# Mutating a nanobody against the Clp protease adaptor ClpS

A tyrosine stands out on a helix of Rhizobium ClpS, the ATP-dependent Clp protease adaptor, in a site that mixes hydrophobic side chains with charged ones. Every structure here is a model, and every change in binding is a prediction, not a measurement.

The target sequence: MAENDVVLAPRVKTTPKVEKPKLYKVLLFNDDYTPREFVVMVLKYVFRADGSSAEKIMLTAHMKGSSVVAVYTKDIAETKVKEAMDLAKEAGFPLMFTAEPEE

The starting nanobody: QVQLQESGGGLVQAGGSLRLSCAGSGRTSSIVYMAWFRQAPGKEREFVSSIDIDSGNTVYRDSVKGRFTIARDNAANAVYLQMNSLKPEDTAVYYCAALLSERVRLYWGQGTQVTVSS

Backbone model:
Amino acid sequence: MAENDVVLAPRVKTTPKVEKPKLYKVLLFNDDYTPREFVVMVLKYVFRADGSSAEKIMLTAHMKGSSVVAVYTKDIAETKVKEAMDLAKEAGFPLMFTAEPEE
Amino acid sequence: QVQLQESGGGLVQAGGSLRLSCAGSGRTSSIVYMAWFRQAPGKEREFVSSIDIDSGNTVYRDSVKGRFTIARDNAANAVYLQMNSLKPEDTAVYYCAALLSERVRLYWGQGTQVTVSS
């Protein structure tokens, strides 16, 4: 009595890989309701921008609809976006940030 | 940790003035931003004015510009809001808020009632 040799476990060759963390850009979007100084405050204290960088980011968002604020690993970018948007929500502003892959 | 206490609210006739104060206690040396908000019954809380502690830059809601002035006490642990030419639509509970440099959240006072009668 011959039985088929049916145990064909998939051979998965596992090699440990060290991969670079994927980077995410944080974008600020323009809106007409959030006061300028509140935006500057968020950029300075959540995203660690200096005053001149914060002003440039805000101007770019105003002129172009959005501006890149900073680039982080995914977990840091998402944490920073949540912190910024939670501040805006507490203050009642529609200020919007996103975290998007940098390709 | 910071605790904020508003004072100076009350009843005033239209055209009158009030001065609100916001006194901080606790870790007030970390405060980097202070603001006034207000909330009328049945309405959403709205921004009134703010001051960046480092730069001294101020911002005002358009409807209060020229009538209200935010300023910092020299002791760096208080802010006030001078409200002139008050109107019935300024009636609200006024809240002080602060941001500390090491915390990413606003700290709020308990509010002070301002009532402007016709």

Numbering runs sequentially along each chain, without an antibody scheme. The tyrosine is target Y45, and binder V32 and L99 rest against it. Binder Y33 meets target M41, while binder V104 and L106 in CDR3 reach the helix bearing target E83, L87 and E90. Each round mutates the template, meaning the best design so far.

Round 1. N57L/V104N/R105D is predicted to impair binding severely. In the template, binder V104 lies against target E83, and binder R105 grazes target L87 and E90. The variant has no reliable pose, so its contacts are unknown, but an aspartate near these glutamates may be repelled. The starting design remains the template.

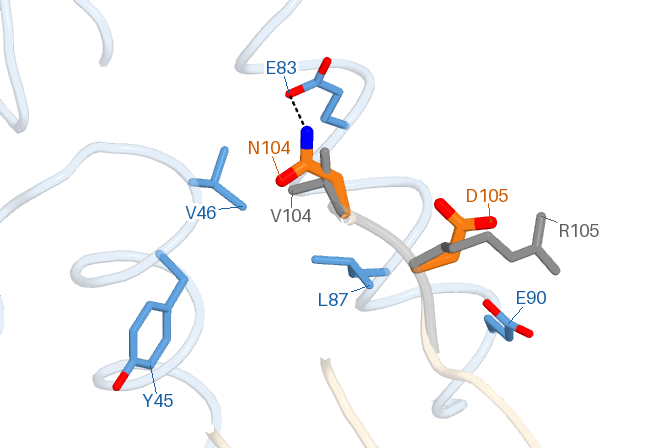
Binder V104N/R105D near target E83, L87 and E90, with old side chains gray, new ones orange and target residues blue. In every panel, a dashed line is a polar contact in that particular model; a bond that most other predictions lack is treated as absent in the text.

Round 2. S50R/S55Y/V104L is expected to hurt badly. In CDR2 of the template, S50 only brushes target E37 and S55 has no lasting contact. Each replacement is larger than the original, so crowding is plausible, though the variant cannot be placed well enough to tell.

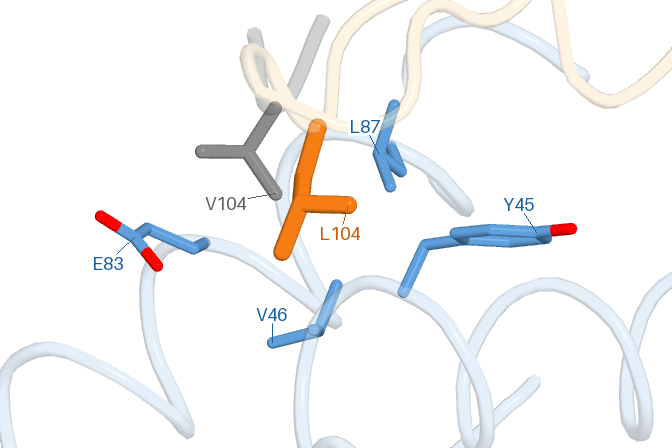
Binder V104L, laid onto the template's pose, with target Y45, V46, E83 and L87.

Round 3. With Y33L/D52S/L99I, binding is predicted to weaken sharply. The mutations remove the aromatic ring on target M41, take away the charge that pairs with target K44, and reshape the side chain on target M41 and Y45. Any of these could matter, and no dependable pose emerges to separate them.

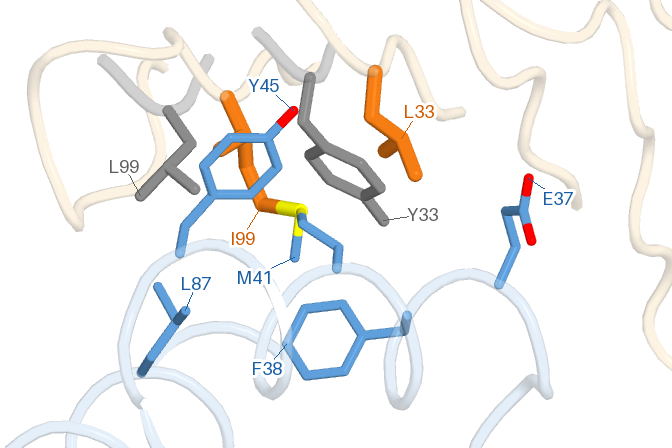
Binder Y33L/L99I with target F38, M41, Y45 and L87.

Round 4. Y33F/S55N/V104R is predicted to diminish binding. Binder Y33, which sits on target M41, loses its hydroxyl, and a long cation replaces the valine beside target E83. Opposite charges might attract, but any such benefit does not rescue this combination, whose placement is uncertain.

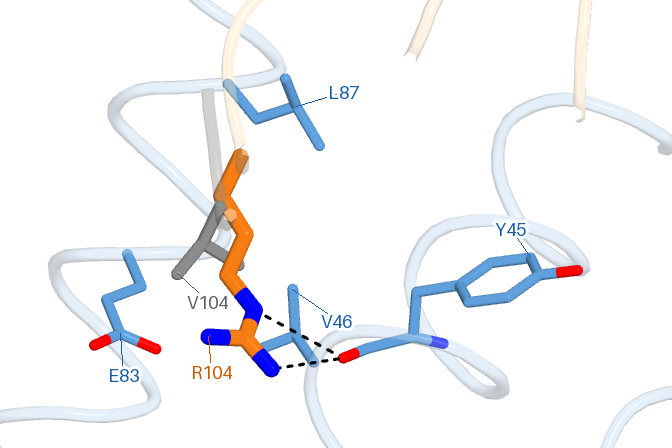
Binder V104R with target Y45, V46, E83 and L87.

Round 5. For V104L/L106G, the prediction is much weaker binding. Binder L106 rests on target L87 and makes a backbone hydrogen bond to target E90. Glycine gives up the hydrophobic side chain and may loosen CDR3, although the unresolved pose leaves V104L a suspect too.

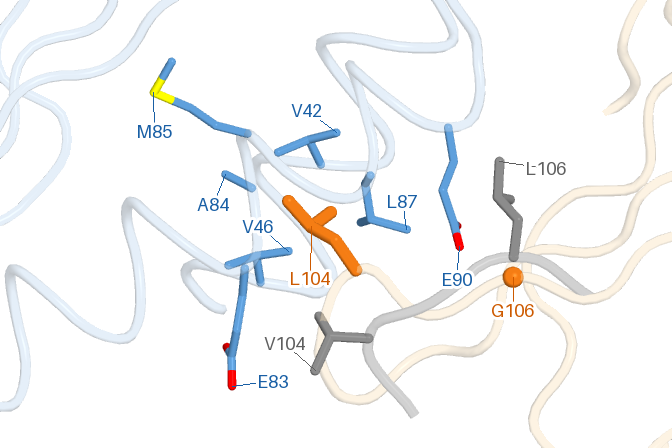
Binder V104L/L106G, overlaid on the template's pose, with target V46, E83, L87 and E90.

Round 6. L99K/L106V is expected to hurt greatly. In the template these leucines cover target M41, Y45 and L87. No trustworthy pose results, but a charge on that hydrophobic patch and a shorter reach from position 106 could both be costly. The template is still the starting design.

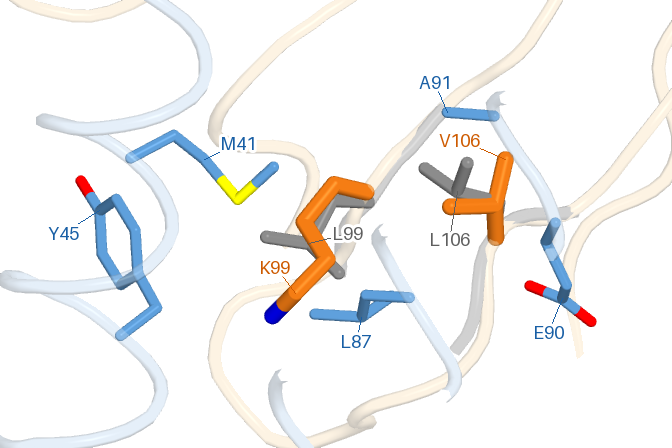
Binder L99K/L106V, laid onto the template's pose, with target M41, Y45, L87 and E90.

Round 7. V104T is predicted to improve binding. Like the valine before it, binder T104 lies against target E83, so the contacts alone do not explain the gain. Threonine keeps the small branched shape while trading a methyl for a hydroxyl, which probably suits a carboxylate neighbour better. This variant becomes the template.

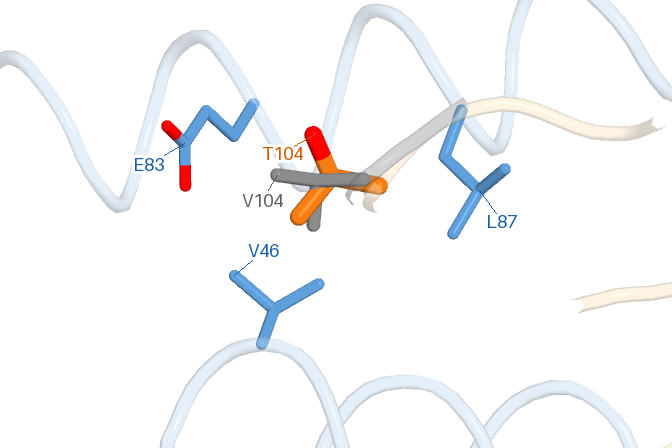
Binder V104T with target V46, E83 and L87.

Round 8. D52H/N57Y/L99V is predicted to weaken binding greatly. In the template, binder D52 forms a salt bridge with target K44, binder N57 hydrogen-bonds to target E37, and binder L99 spans target M41, Y45 and L87. The mutations put all of these at risk, and the variant finds no convincing pose.

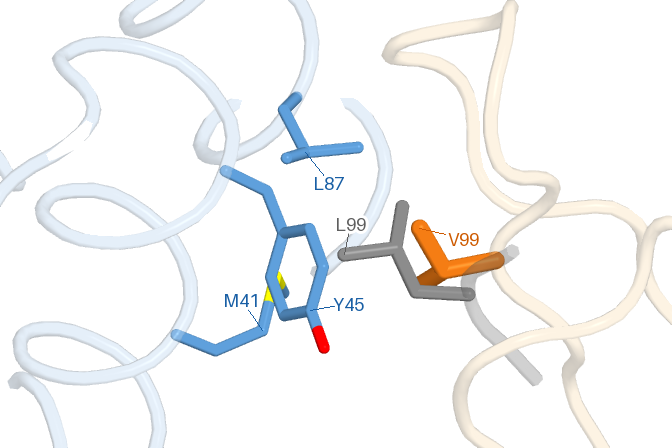
Binder L99V with target M41, Y45 and L87.

Round 9. S101R/L106F is predicted to boost binding. Binder R101 only skims target R48, as the serine does. Binder F106 keeps the contact with target L87 and lies against target E90 in place of the earlier backbone hydrogen bond, so the broader ring may cover this helix better, though neither mutation is tested alone. Among other shifts, binder T104 gains a hydrogen bond to target E83, binder D52 escapes the like charge of target E37, and binder L99 leaves target M41. Both mutations are carried forward.

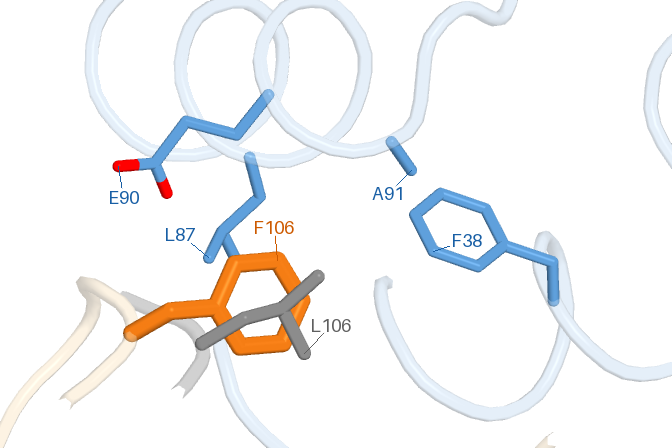
Binder L106F with target F38, L87, E90 and A91.

Round 10. M34V/N57S/T58I is expected to leave binding about the same. None of these positions holds a steady contact in the template, and the new S57 merely brushes target E37. Binder W108 gains a hydrogen bond to target E90, perhaps offset as binder Y33 and F37 lose touch with target F38 and E90, respectively. The template is unchanged.

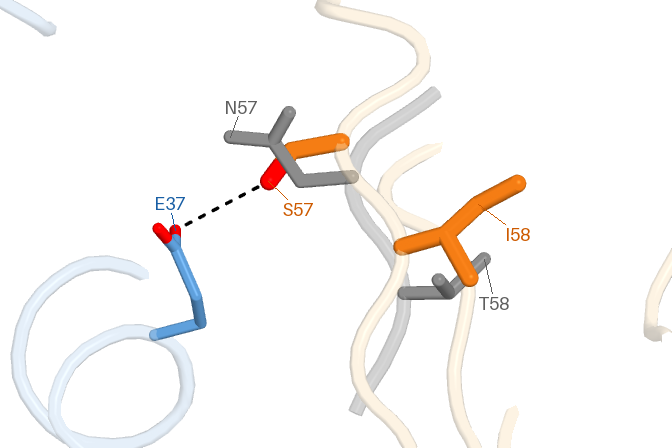
Binder N57S/T58I with target E37.

Round 11. With M34V/I53L/R103D, binding is predicted to strengthen. These positions have no stable contact with the target before or after, so the effect is presumably indirect and cannot be assigned to one mutation. In the binder's framework, R45 gains a hydrogen bond to the backbone of target E90, and W108 also bonds to that residue. Binder D52 settles against target Y45, while the contacts lost in round 10 are lost here too. All three mutations enter the template.

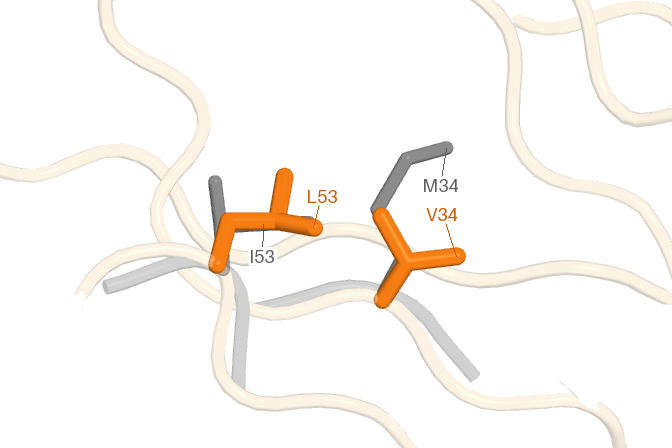
Binder M34V/I53L, with no target residue near enough to be drawn.

Round 12. V32I/F106W is expected to hurt. Binder I32 stays on target Y45, and binder W106 keeps target L87 and E90 while reaching target F38 and hydrogen-bonding to the L87 backbone. However, binder R45 loses its bond to the backbone of target E90. The added bulk may shift the fit, a reminder that extra contacts need not mean a better design. The template stands.

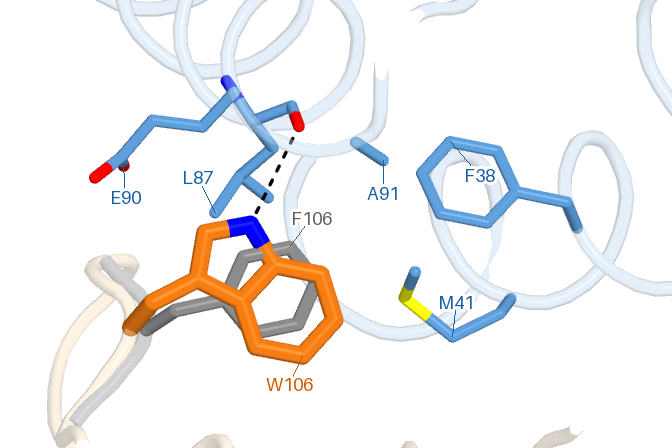
Binder F106W with target F38, L87 and E90.

Round 13. V32L/L99N is predicted to diminish binding steeply. Both original residues lean on target Y45, and binder L99 also meets target L87. A polar amide is probably a poor substitute there, but the pose is unreliable and the larger L32 may share the blame.

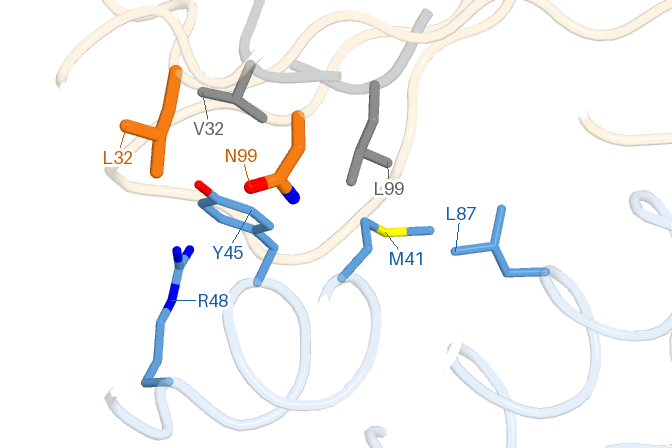
Binder V32L/L99N with target M41, Y45, R48 and L87.

Round 14. L53I/R101S/F106L is predicted to impair binding heavily. Restoring these starting residues removes the backbone hydrogen bond that binder R101 makes to target R48 in the template, although binder L106 still touches target L87 and E90. Binder D52 loses its hold on target Y45 and again sits near the negative charge of target E37, and binder T104 parts from target V46. The result agrees with rounds 9 and 11 without singling out one position.

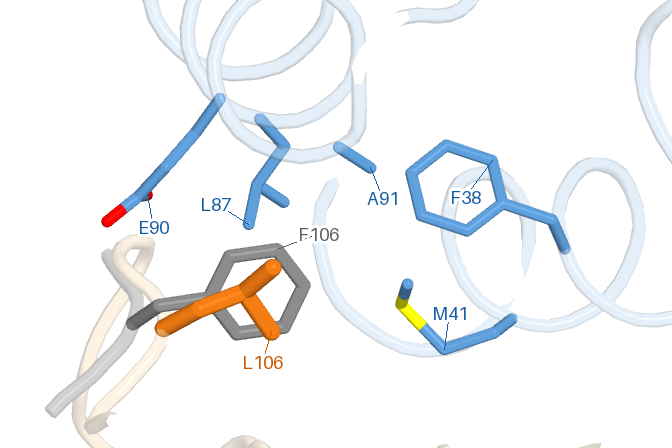
Binder F106L with target F38, L87, E90 and A91.

Round 15. L99R is expected to hurt severely. The variant cannot be placed with confidence, but this single mutation shows that binder position 99 matters in its own right. Leucine fits against target Y45 and L87, where a long, charged arginine is probably hard to accommodate.

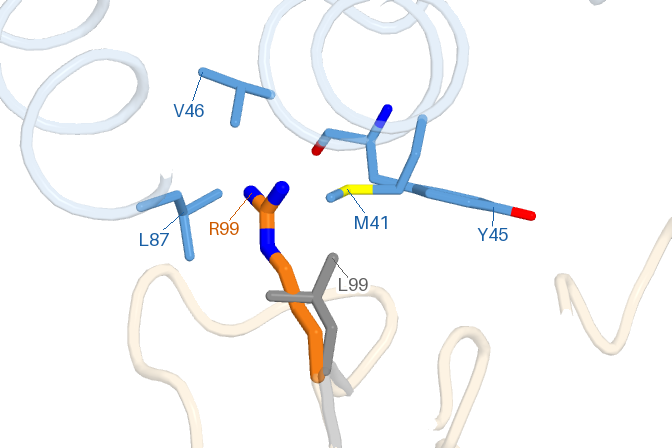
Binder L99R, overlaid on the template's pose, with target M41, Y45, V46 and L87.

Round 16. Y33L is predicted to weaken binding drastically. Binder L33 still touches target M41, while binder R101 loses its backbone hydrogen bond to target R48. The contacts only partly account for so large a drop. A flat aromatic ring may seat the binder against methionine better than leucine does. The template is kept.

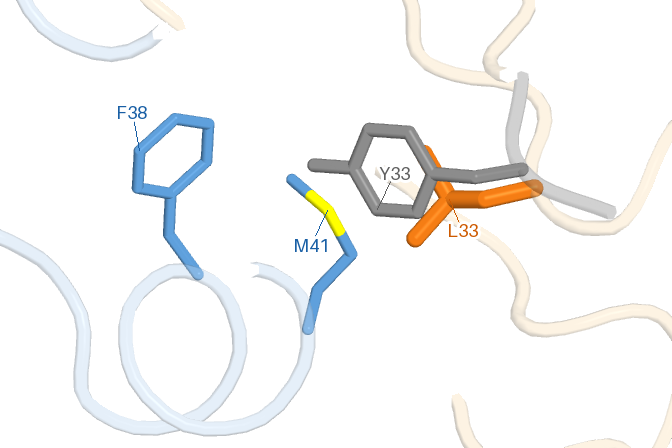
Binder Y33L with target F38 and M41.

The best design is the template from round 11. It carries M34V/I53L/S101R/R103D/V104T/L106F, has a confidently modelled interface, and is predicted to bind far better than the start.

Its sequence: QVQLQESGGGLVQAGGSLRLSCAGSGRTSSIVYVAWFRQAPGKEREFVSSIDLDSGNTVYRDSVKGRFTIARDNAANAVYLQMNSLKPEDTAVYYCAALLREDTRFYWGQGTQVTVSS

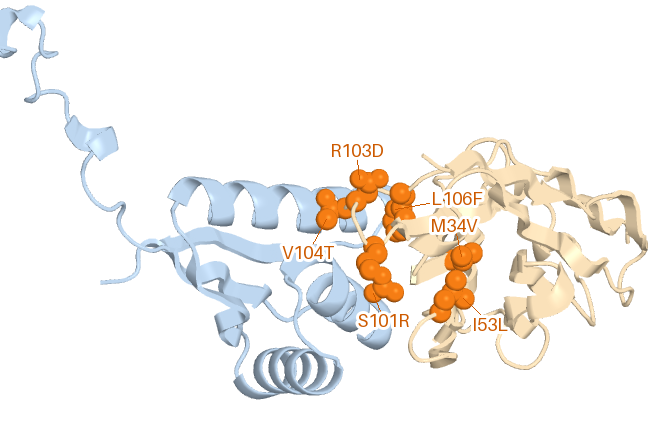
The final complex, with the target pale blue, the binder pale orange and the side chains that differ from the start as orange spheres.

Against this target, the predictions favor close hydrophobic cover of M41, Y45 and L87, ringed by polar contacts. Single mutations give the clearest guidance: the binder does best with tyrosine at 33 on target M41, leucine at 99 on target Y45 and L87, and a small, hydroxyl-bearing threonine at 104 beside target V46 and E83. Combined mutations suggest phenylalanine at 106 over target L87 and E90, along with arginine at 101, whose link to target R48 is a backbone hydrogen bond.

The favored model also gathers binder V32, D52 and D54 around target Y45, with D52 paired to target K44. The binder's framework takes part as well, through R45 and W108 at target E90, F37 at target A91 and F47 at target F93. The predictions argue against arginine at binder position 99 and leucine at 33. Less directly, they discourage the other replacements tried at 99, losing the aspartate at 52, enlarging 32 or 104, and making 106 smaller or larger than phenylalanine.